Biochemist: The target is the C-terminal domain of TonB from Neisseria meningitidis serogroup C: KGNPLRANGSIPRPAYPTLSMENDEQGTVVLSVLVSPGGHVESVKIVKSSGFSRLDNAARKAAQNGHFQANAWTEFKVPVKFELN

The starting binder is this nanobody, numbered sequentially along its chain: QVQLQESGGGLVQPGGSLRLSCAASGFTFSSYLMSWVRQAPGEGREWVSDILGDGRITFYADSVKGRFTIARDNVKNTLYLLMDSLKSDDTAVYYCARAKDNIFSPRRTYDHWGQGTQVTVSS

Modelled complex:
Amino acid sequence: KGNPLRANGSIPRPAYPTLSMENDEQGTVVLSVLVSPGGHVESVKIVKSSGFSRLDNAARKAAQNGHFQANAWTEFKVPVKFELN
Amino acid sequence: QVQLQESGGGLVQPGGSLRLSCAASGFTFSSYLMSWVRQAPGEGREWVSDILGDGRITFYADSVKGRFTIARDNVKNTLYLLMDSLKSDDTAVYYCARAKDNIFSPRRTYDHWGQGTQVTVSS
């Protein structure tokens, strides 16, 4: 049931940094999460910056704490949009 | 026209399990982030979980992490929520929702909602 066996992952909710909310910082971060066989996060790189380092770091930190399944070296592209509404 | 139709709700005892389904039509299902959102009586809506279009990356609220599993079948155009270890606090109407795009956002907006399915956890 559910998806066939494939590389997948779960990422905790990134925090919207308080100072970013107070300063109306918004944007989209695109992350590249490299995962080794066995599911360990090898690296998290910012492929596209939101324009604000606090937002970029919040997204990267969340991805570093993610839990992944992979049977080969796998890259996950993860976009995260920080918006105030 | 976009349609989302939830099913699978019901009455279950604490510790029990349920599987919710959401049948989607009228759009390219795999191109959108999909979500489950719930609303308990007298409460505002509470985000439960997101899944990206290809089904590979999921996100969970702390209140359900480890107990609920979101999944999607892009062949059958169906979104699922597998709920285990249910508690009385999980009693709510559960809604299937479509995001505007295929991007996760900590502060979410959705452009289409289903009618909801009632989950009641009671001894």

Structural biologist: All structures and outcomes here come from a prediction model, so real binding may differ.

Biochemist: The first round is F104V, in the binder's CDR3. What happens?

Structural biologist: F104 touches target P14 and forms a backbone hydrogen bond with target K81. Valine is expected to enhance affinity and enters the working design. It rests against target V80 and pairs its backbone with both P79 and K81, so the smaller side chain may let the loop settle along that strand.

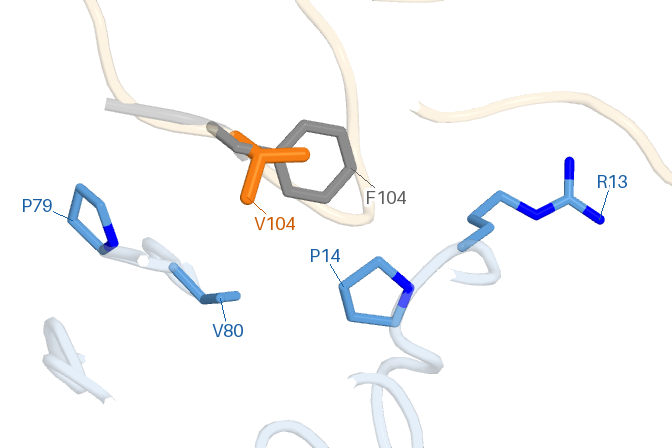
F104V near target R13, P14, P79 and V80, with the old side chain gray, the new one orange and target residues blue. Throughout, dashed lines are the polar contacts of just the one model drawn; the text counts only contacts that most of the models share.

Biochemist: What about T58N in CDR2?

Structural biologist: T58 pairs its backbone with target G9 and I11 and makes a further hydrogen bond to the G9 backbone. The calculation disfavors asparagine, so threonine stays. N58 preserves the pairing but trades that further bond for one to target S10, apparently a poor exchange here.

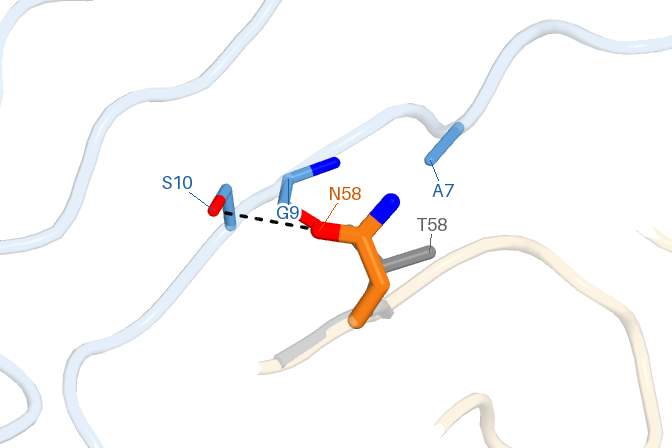
T58N beside target A7, G9 and S10.

Biochemist: And its neighbor, with I57M?

Structural biologist: I57 lies against target G9, I11 and F76. Methionine is a predicted loss and is dropped. It keeps those partners and also reaches target F68, so the contacts don't explain the result. Ordering a more flexible side chain may carry a cost.

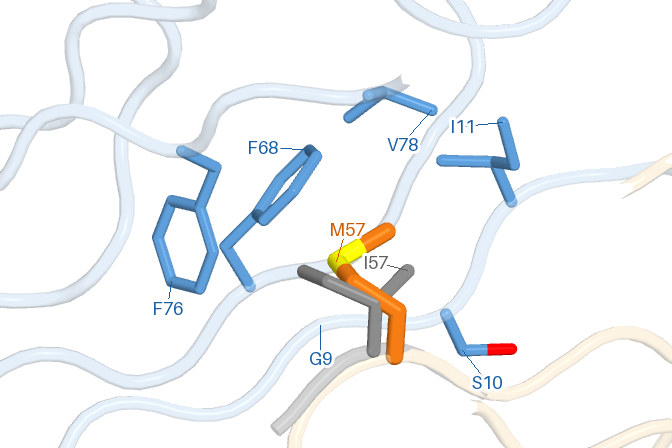
I57M among target G9, I11, F68 and F76.

Biochemist: How does F59I fare, also in CDR2?

Structural biologist: F59 contacts target I11. The substitution gives a large predicted gain and joins the working design. Isoleucine spans target I11, P12 and R13, while binder V104 gains contact with target I11 and P14. A compact, branched hydrophobic residue probably lets both binder loops fit around this stretch better than the ring does.

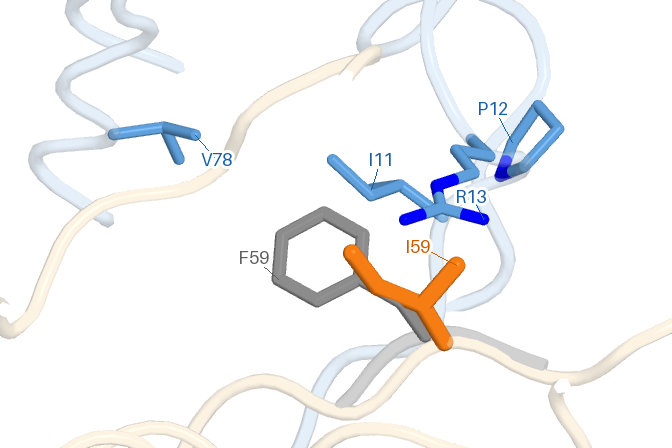
F59I with target I11, P12, R13 and V78.

Biochemist: What does P106E do in CDR3?

Structural biologist: P106 sits against target A15, Y16 and F82. Predicted affinity is about the same, and proline is retained. Glutamate touches target R13 and Y16 and hydrogen-bonds to the Y16 backbone, which may offset the nonpolar contacts it gives up.

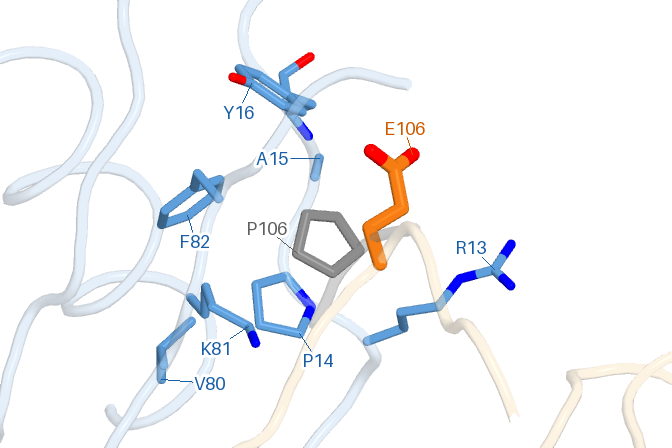
P106E near target R13, A15, Y16 and F82.

Biochemist: Suppose the acid goes elsewhere in that loop, as I103D?

Structural biologist: I103 lies along target P79, V80 and K81. The calculation has no real preference, so the working design is unchanged. Aspartate still touches P79 and K81, suggesting that this position does not need a large hydrophobic side chain.

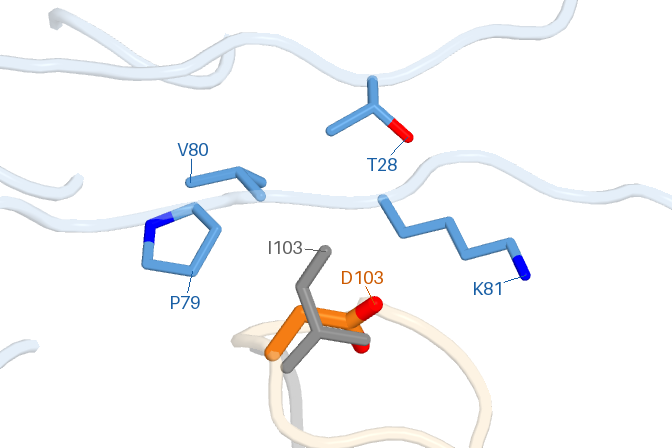
I103D alongside target P79, V80 and K81.

Biochemist: V104L adds a carbon to the side chain. Does that matter?

Structural biologist: V104 now contacts target I11, P14 and V80, with backbone bonds to P79 and K81. Leucine is computed to be neutral and is not adopted. It loses P14 but keeps the other contacts and the backbone pairing, which seems to be enough.

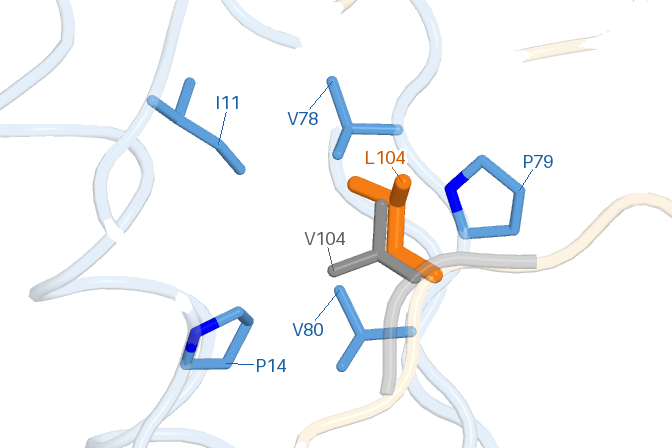
V104L among target I11, P14, P79 and V80.

Biochemist: What about a polar residue in CDR2, with I59N?

Structural biologist: I59 covers target I11, P12 and R13. The asparagine variant is expected to be a much weaker binder, so isoleucine remains. N59 hydrogen-bonds to the I11 backbone and touches P12, but no longer nestles against I11 or R13. Even a new salt bridge from binder D50 to target R13 appears unable to replace that nonpolar fit.

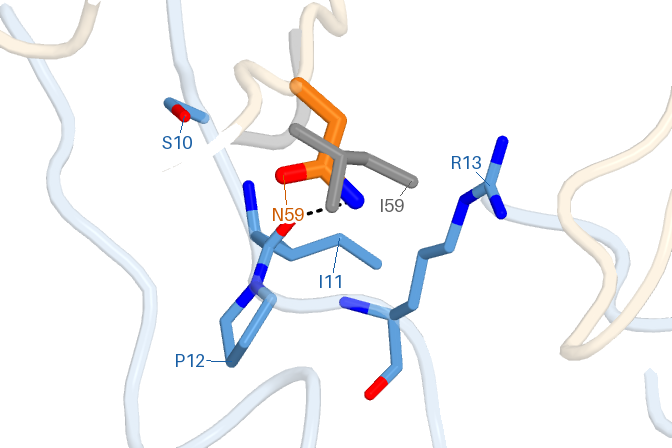
I59N beside target S10, I11, P12 and R13.

Biochemist: And V104Y in CDR3?

Structural biologist: Valine fits among target I11, P14 and V80 while bonding to the P79 and K81 backbone. Tyrosine is strongly disfavored by the calculation and is discarded. The model cannot place this binder reliably, so there are no new contacts to interpret. Since phenylalanine also trails valine, the site probably has little room for an aromatic ring.

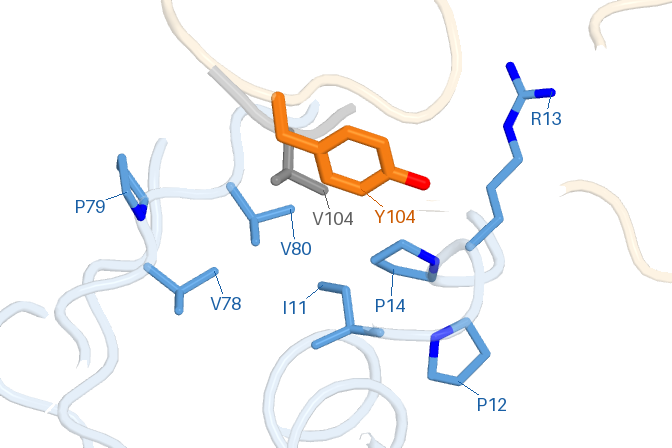
V104Y with target I11, P14, P79 and V80.

Biochemist: This round repeats T58N, now with binder I59 present. What is the result?

Structural biologist: T58 still has its backbone pairing with target G9 and I11 and its extra bond to G9. This time little change in affinity is expected, and threonine is kept. N58 again bonds to target S10 and now touches A7, while binder G55 and R72 gain backbone bonds to target A7 and L5, respectively. These may compensate, so the cost of a substitution seems to depend on its surroundings.

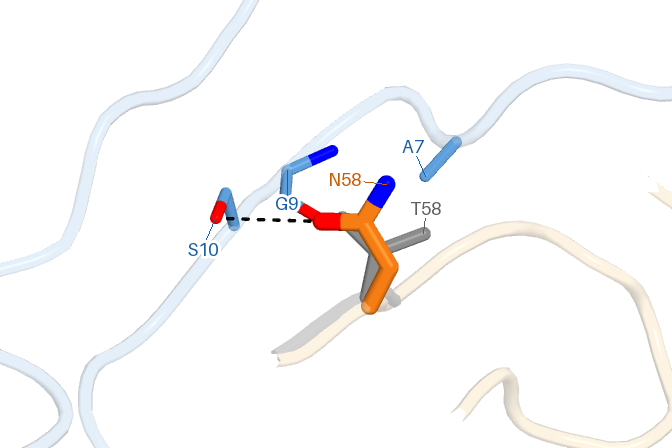
T58N near target A7, G9 and S10.

Biochemist: What comes of S105Q in CDR3?

Structural biologist: S105 hydrogen-bonds through its backbone to target R13 and also bonds to the backbone of target K81. There is no clear predicted gain or loss, so serine stays. Glutamine leans on K81 and bonds to target E83, but binder V104 loses its backbone bond to target P79. The effects may cancel.

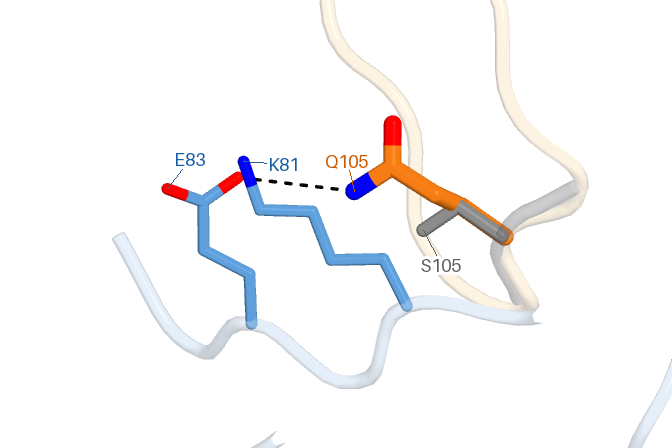
S105Q beside target K81 and E83.

Biochemist: Back in CDR2, what does R56T do?

Structural biologist: R56 pairs its backbone with target G9 and rests on target F76. Threonine is expected to reduce affinity and is left out. Both interactions survive, but binder I57 loses target F76 and binder I59 loses target P12. The cause could be a shift in how the loop sits.

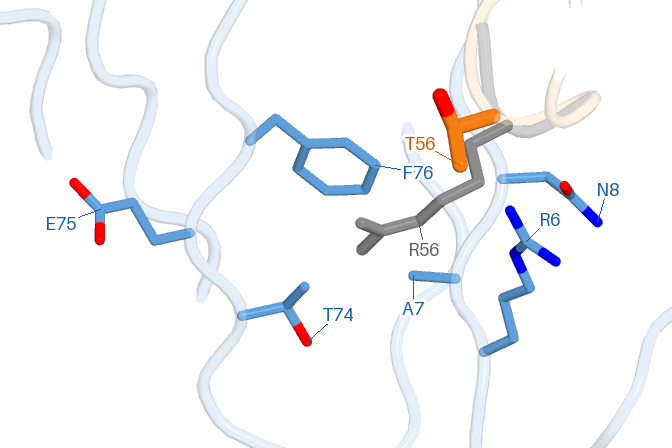
R56T near target R6, A7, N8 and F76.

Biochemist: And histidine there, R56H?

Structural biologist: The comparison is again with arginine touching target G9 and F76. Histidine is probably disfavored by the calculation and is not carried forward. It holds both contacts, touches target R6 and bonds to the backbone of target A7, so the contacts offer no clear reason for a loss.

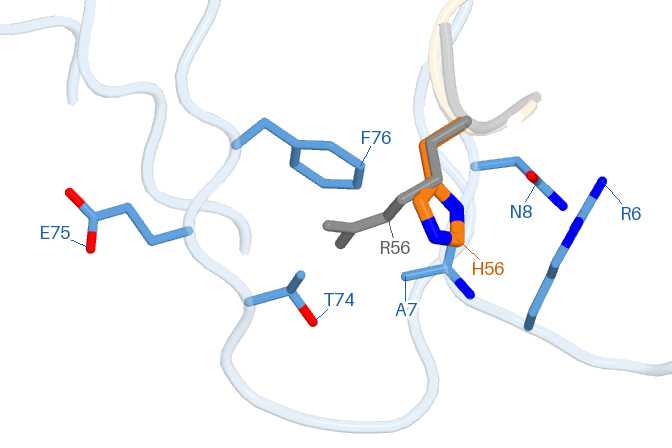
R56H with target R6, A7, N8 and F76.

Biochemist: How about R107V in CDR3?

Structural biologist: R107 lies against target Y16. The variant is expected to bind about as well, and arginine remains. Valine only grazes target N85, which suggests that the contact between this position and Y16 contributes little.

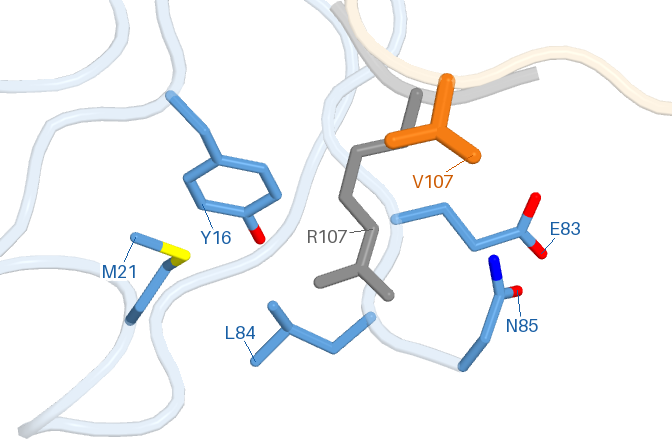
R107V near target Y16, L84 and N85.

Biochemist: What is predicted for R56F?

Structural biologist: Arginine has its backbone bond to target G9 and its contact with F76. Phenylalanine is computed to be unfavorable, leaving the working design as it is. F56 keeps only the G9 bond, while binder I59 loses target P12 and binder V104 loses target I11. Looser packing across both loops may be responsible.

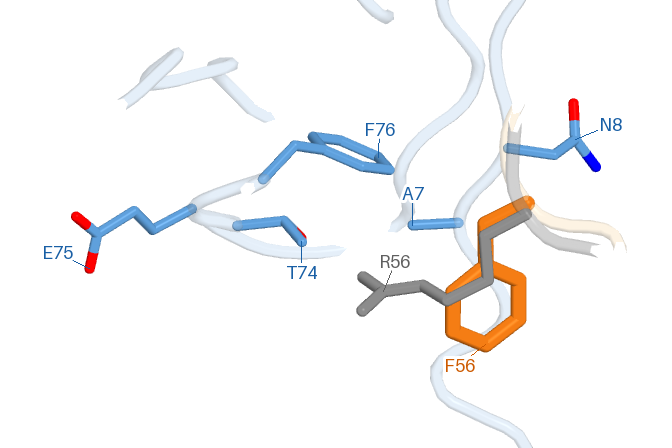
R56F beside target A7, N8, E75 and F76.

Biochemist: And S105W?

Structural biologist: Serine links CDR3 to target R13 and K81 through hydrogen bonds. Tryptophan brings a large predicted loss and is rejected. No trustworthy arrangement of the complex emerges. Because flexible glutamine is tolerated, my inference is that the broad, rigid indole cannot be accommodated.

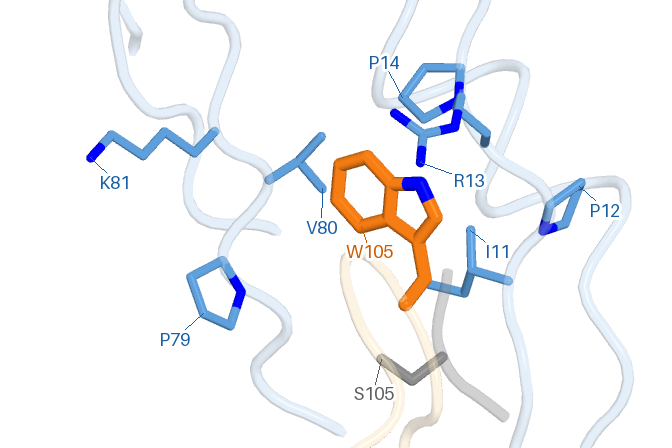
S105W, with the old binder laid onto the new pose, near target R13, P14, V80 and K81.

Biochemist: What happens with I57F in CDR2?

Structural biologist: In the working design, I57 touches target G9 and F76. Phenylalanine is expected to make a weaker binder, so isoleucine stays. The ring adds target F68 and V78, but binder I59 loses target I11 and P12, and binder V104 also loses I11. As with methionine, reaching farther doesn't help, perhaps here because the bulk displaces neighboring contacts.

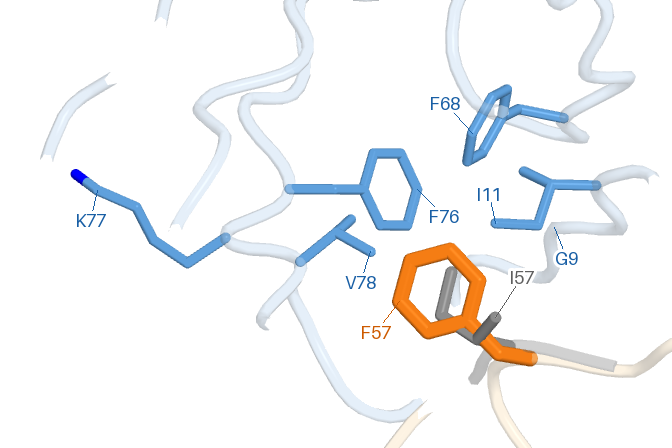
I57F among target G9, F68, F76 and V78.

Biochemist: How does I103T turn out in CDR3?

Structural biologist: I103 contacts target P79, V80 and K81. Threonine is favored by the calculation and becomes part of the working design. It touches P79 and K81, just as aspartate does, so contacts alone don't explain the gain. Possibly a small, uncharged polar residue suits this spot while retaining the beta-branching that favors an extended backbone.

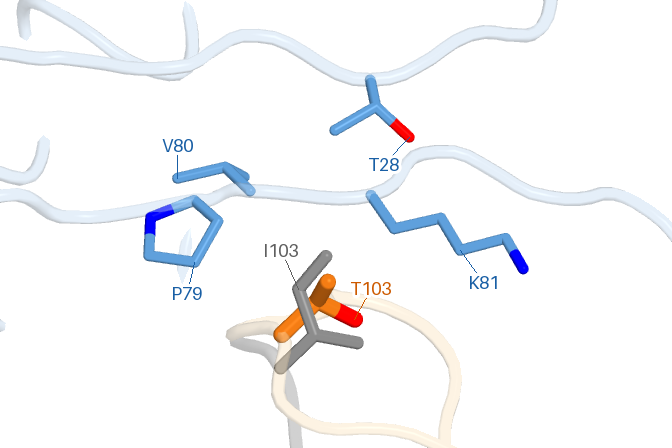
I103T alongside target T28, P79, V80 and K81.

Biochemist: With binder T103 in place, what does R56F do?

Structural biologist: R56 still bonds to target G9 and lies against F76. Now the substitution is computed to be roughly neutral, and arginine is retained. F56 keeps both contacts and adds a backbone bond to target N8, while binder framework residues Y60, A71 and R72 pick up target S10, L5 and P4, respectively. This altered seating may explain why the earlier penalty disappears.

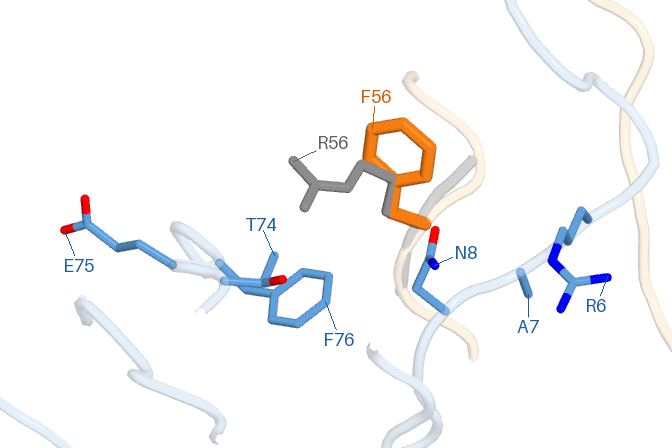
R56F near target R6, A7, N8 and F76.

Biochemist: Which design is best overall?

Structural biologist: The one carrying F59I, I103T and F104V. It is expected to be a much stronger binder than the starting nanobody, and its interface is predicted with confidence.

Its sequence is: QVQLQESGGGLVQPGGSLRLSCAASGFTFSSYLMSWVRQAPGEGREWVSDILGDGRITIYADSVKGRFTIARDNVKNTLYLLMDSLKSDDTAVYYCARAKDNTVSPRRTYDHWGQGTQVTVSS

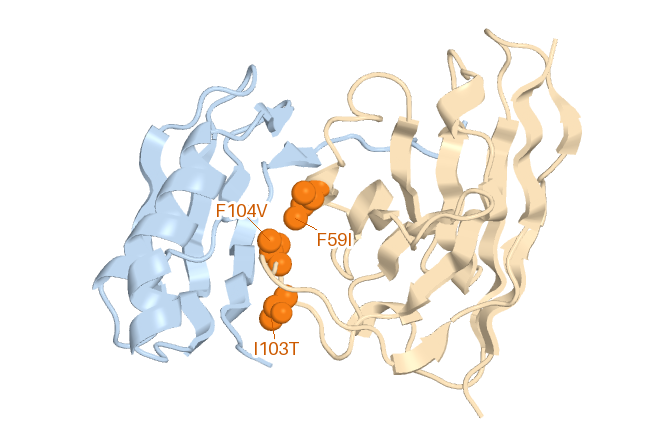
The whole final complex, with the target pale blue, the binder pale orange and the side chains changed by F59I, I103T and F104V as orange spheres.

Biochemist: So what does this target want from a binder?

Structural biologist: The predictions favor backbone pairing with two target strands: binder R56 and T58 along target G9 and I11, and binder V104 along target P79 and K81. Between them, they favor compact aliphatic side chains. That means isoleucine at binder position 59, against target I11 and R13, and valine or leucine at 104, against target I11 and V80. Isoleucine is preferred at binder 57, beside target F76, and threonine at 103, beside target P79 and K81.

Arginine at binder 56 and threonine at 58 are the safer choices, since their replacements at best break even. Binder 106 and 107 appear more forgiving, though each sees only one substitution. The calculations argue against aromatic rings at binder 57, 59 and 104, methionine at 57, asparagine at 59 and tryptophan at 105. Extra contacts alone do not reliably raise predicted affinity, and what seems to count is a close fit that preserves the backbone pairing.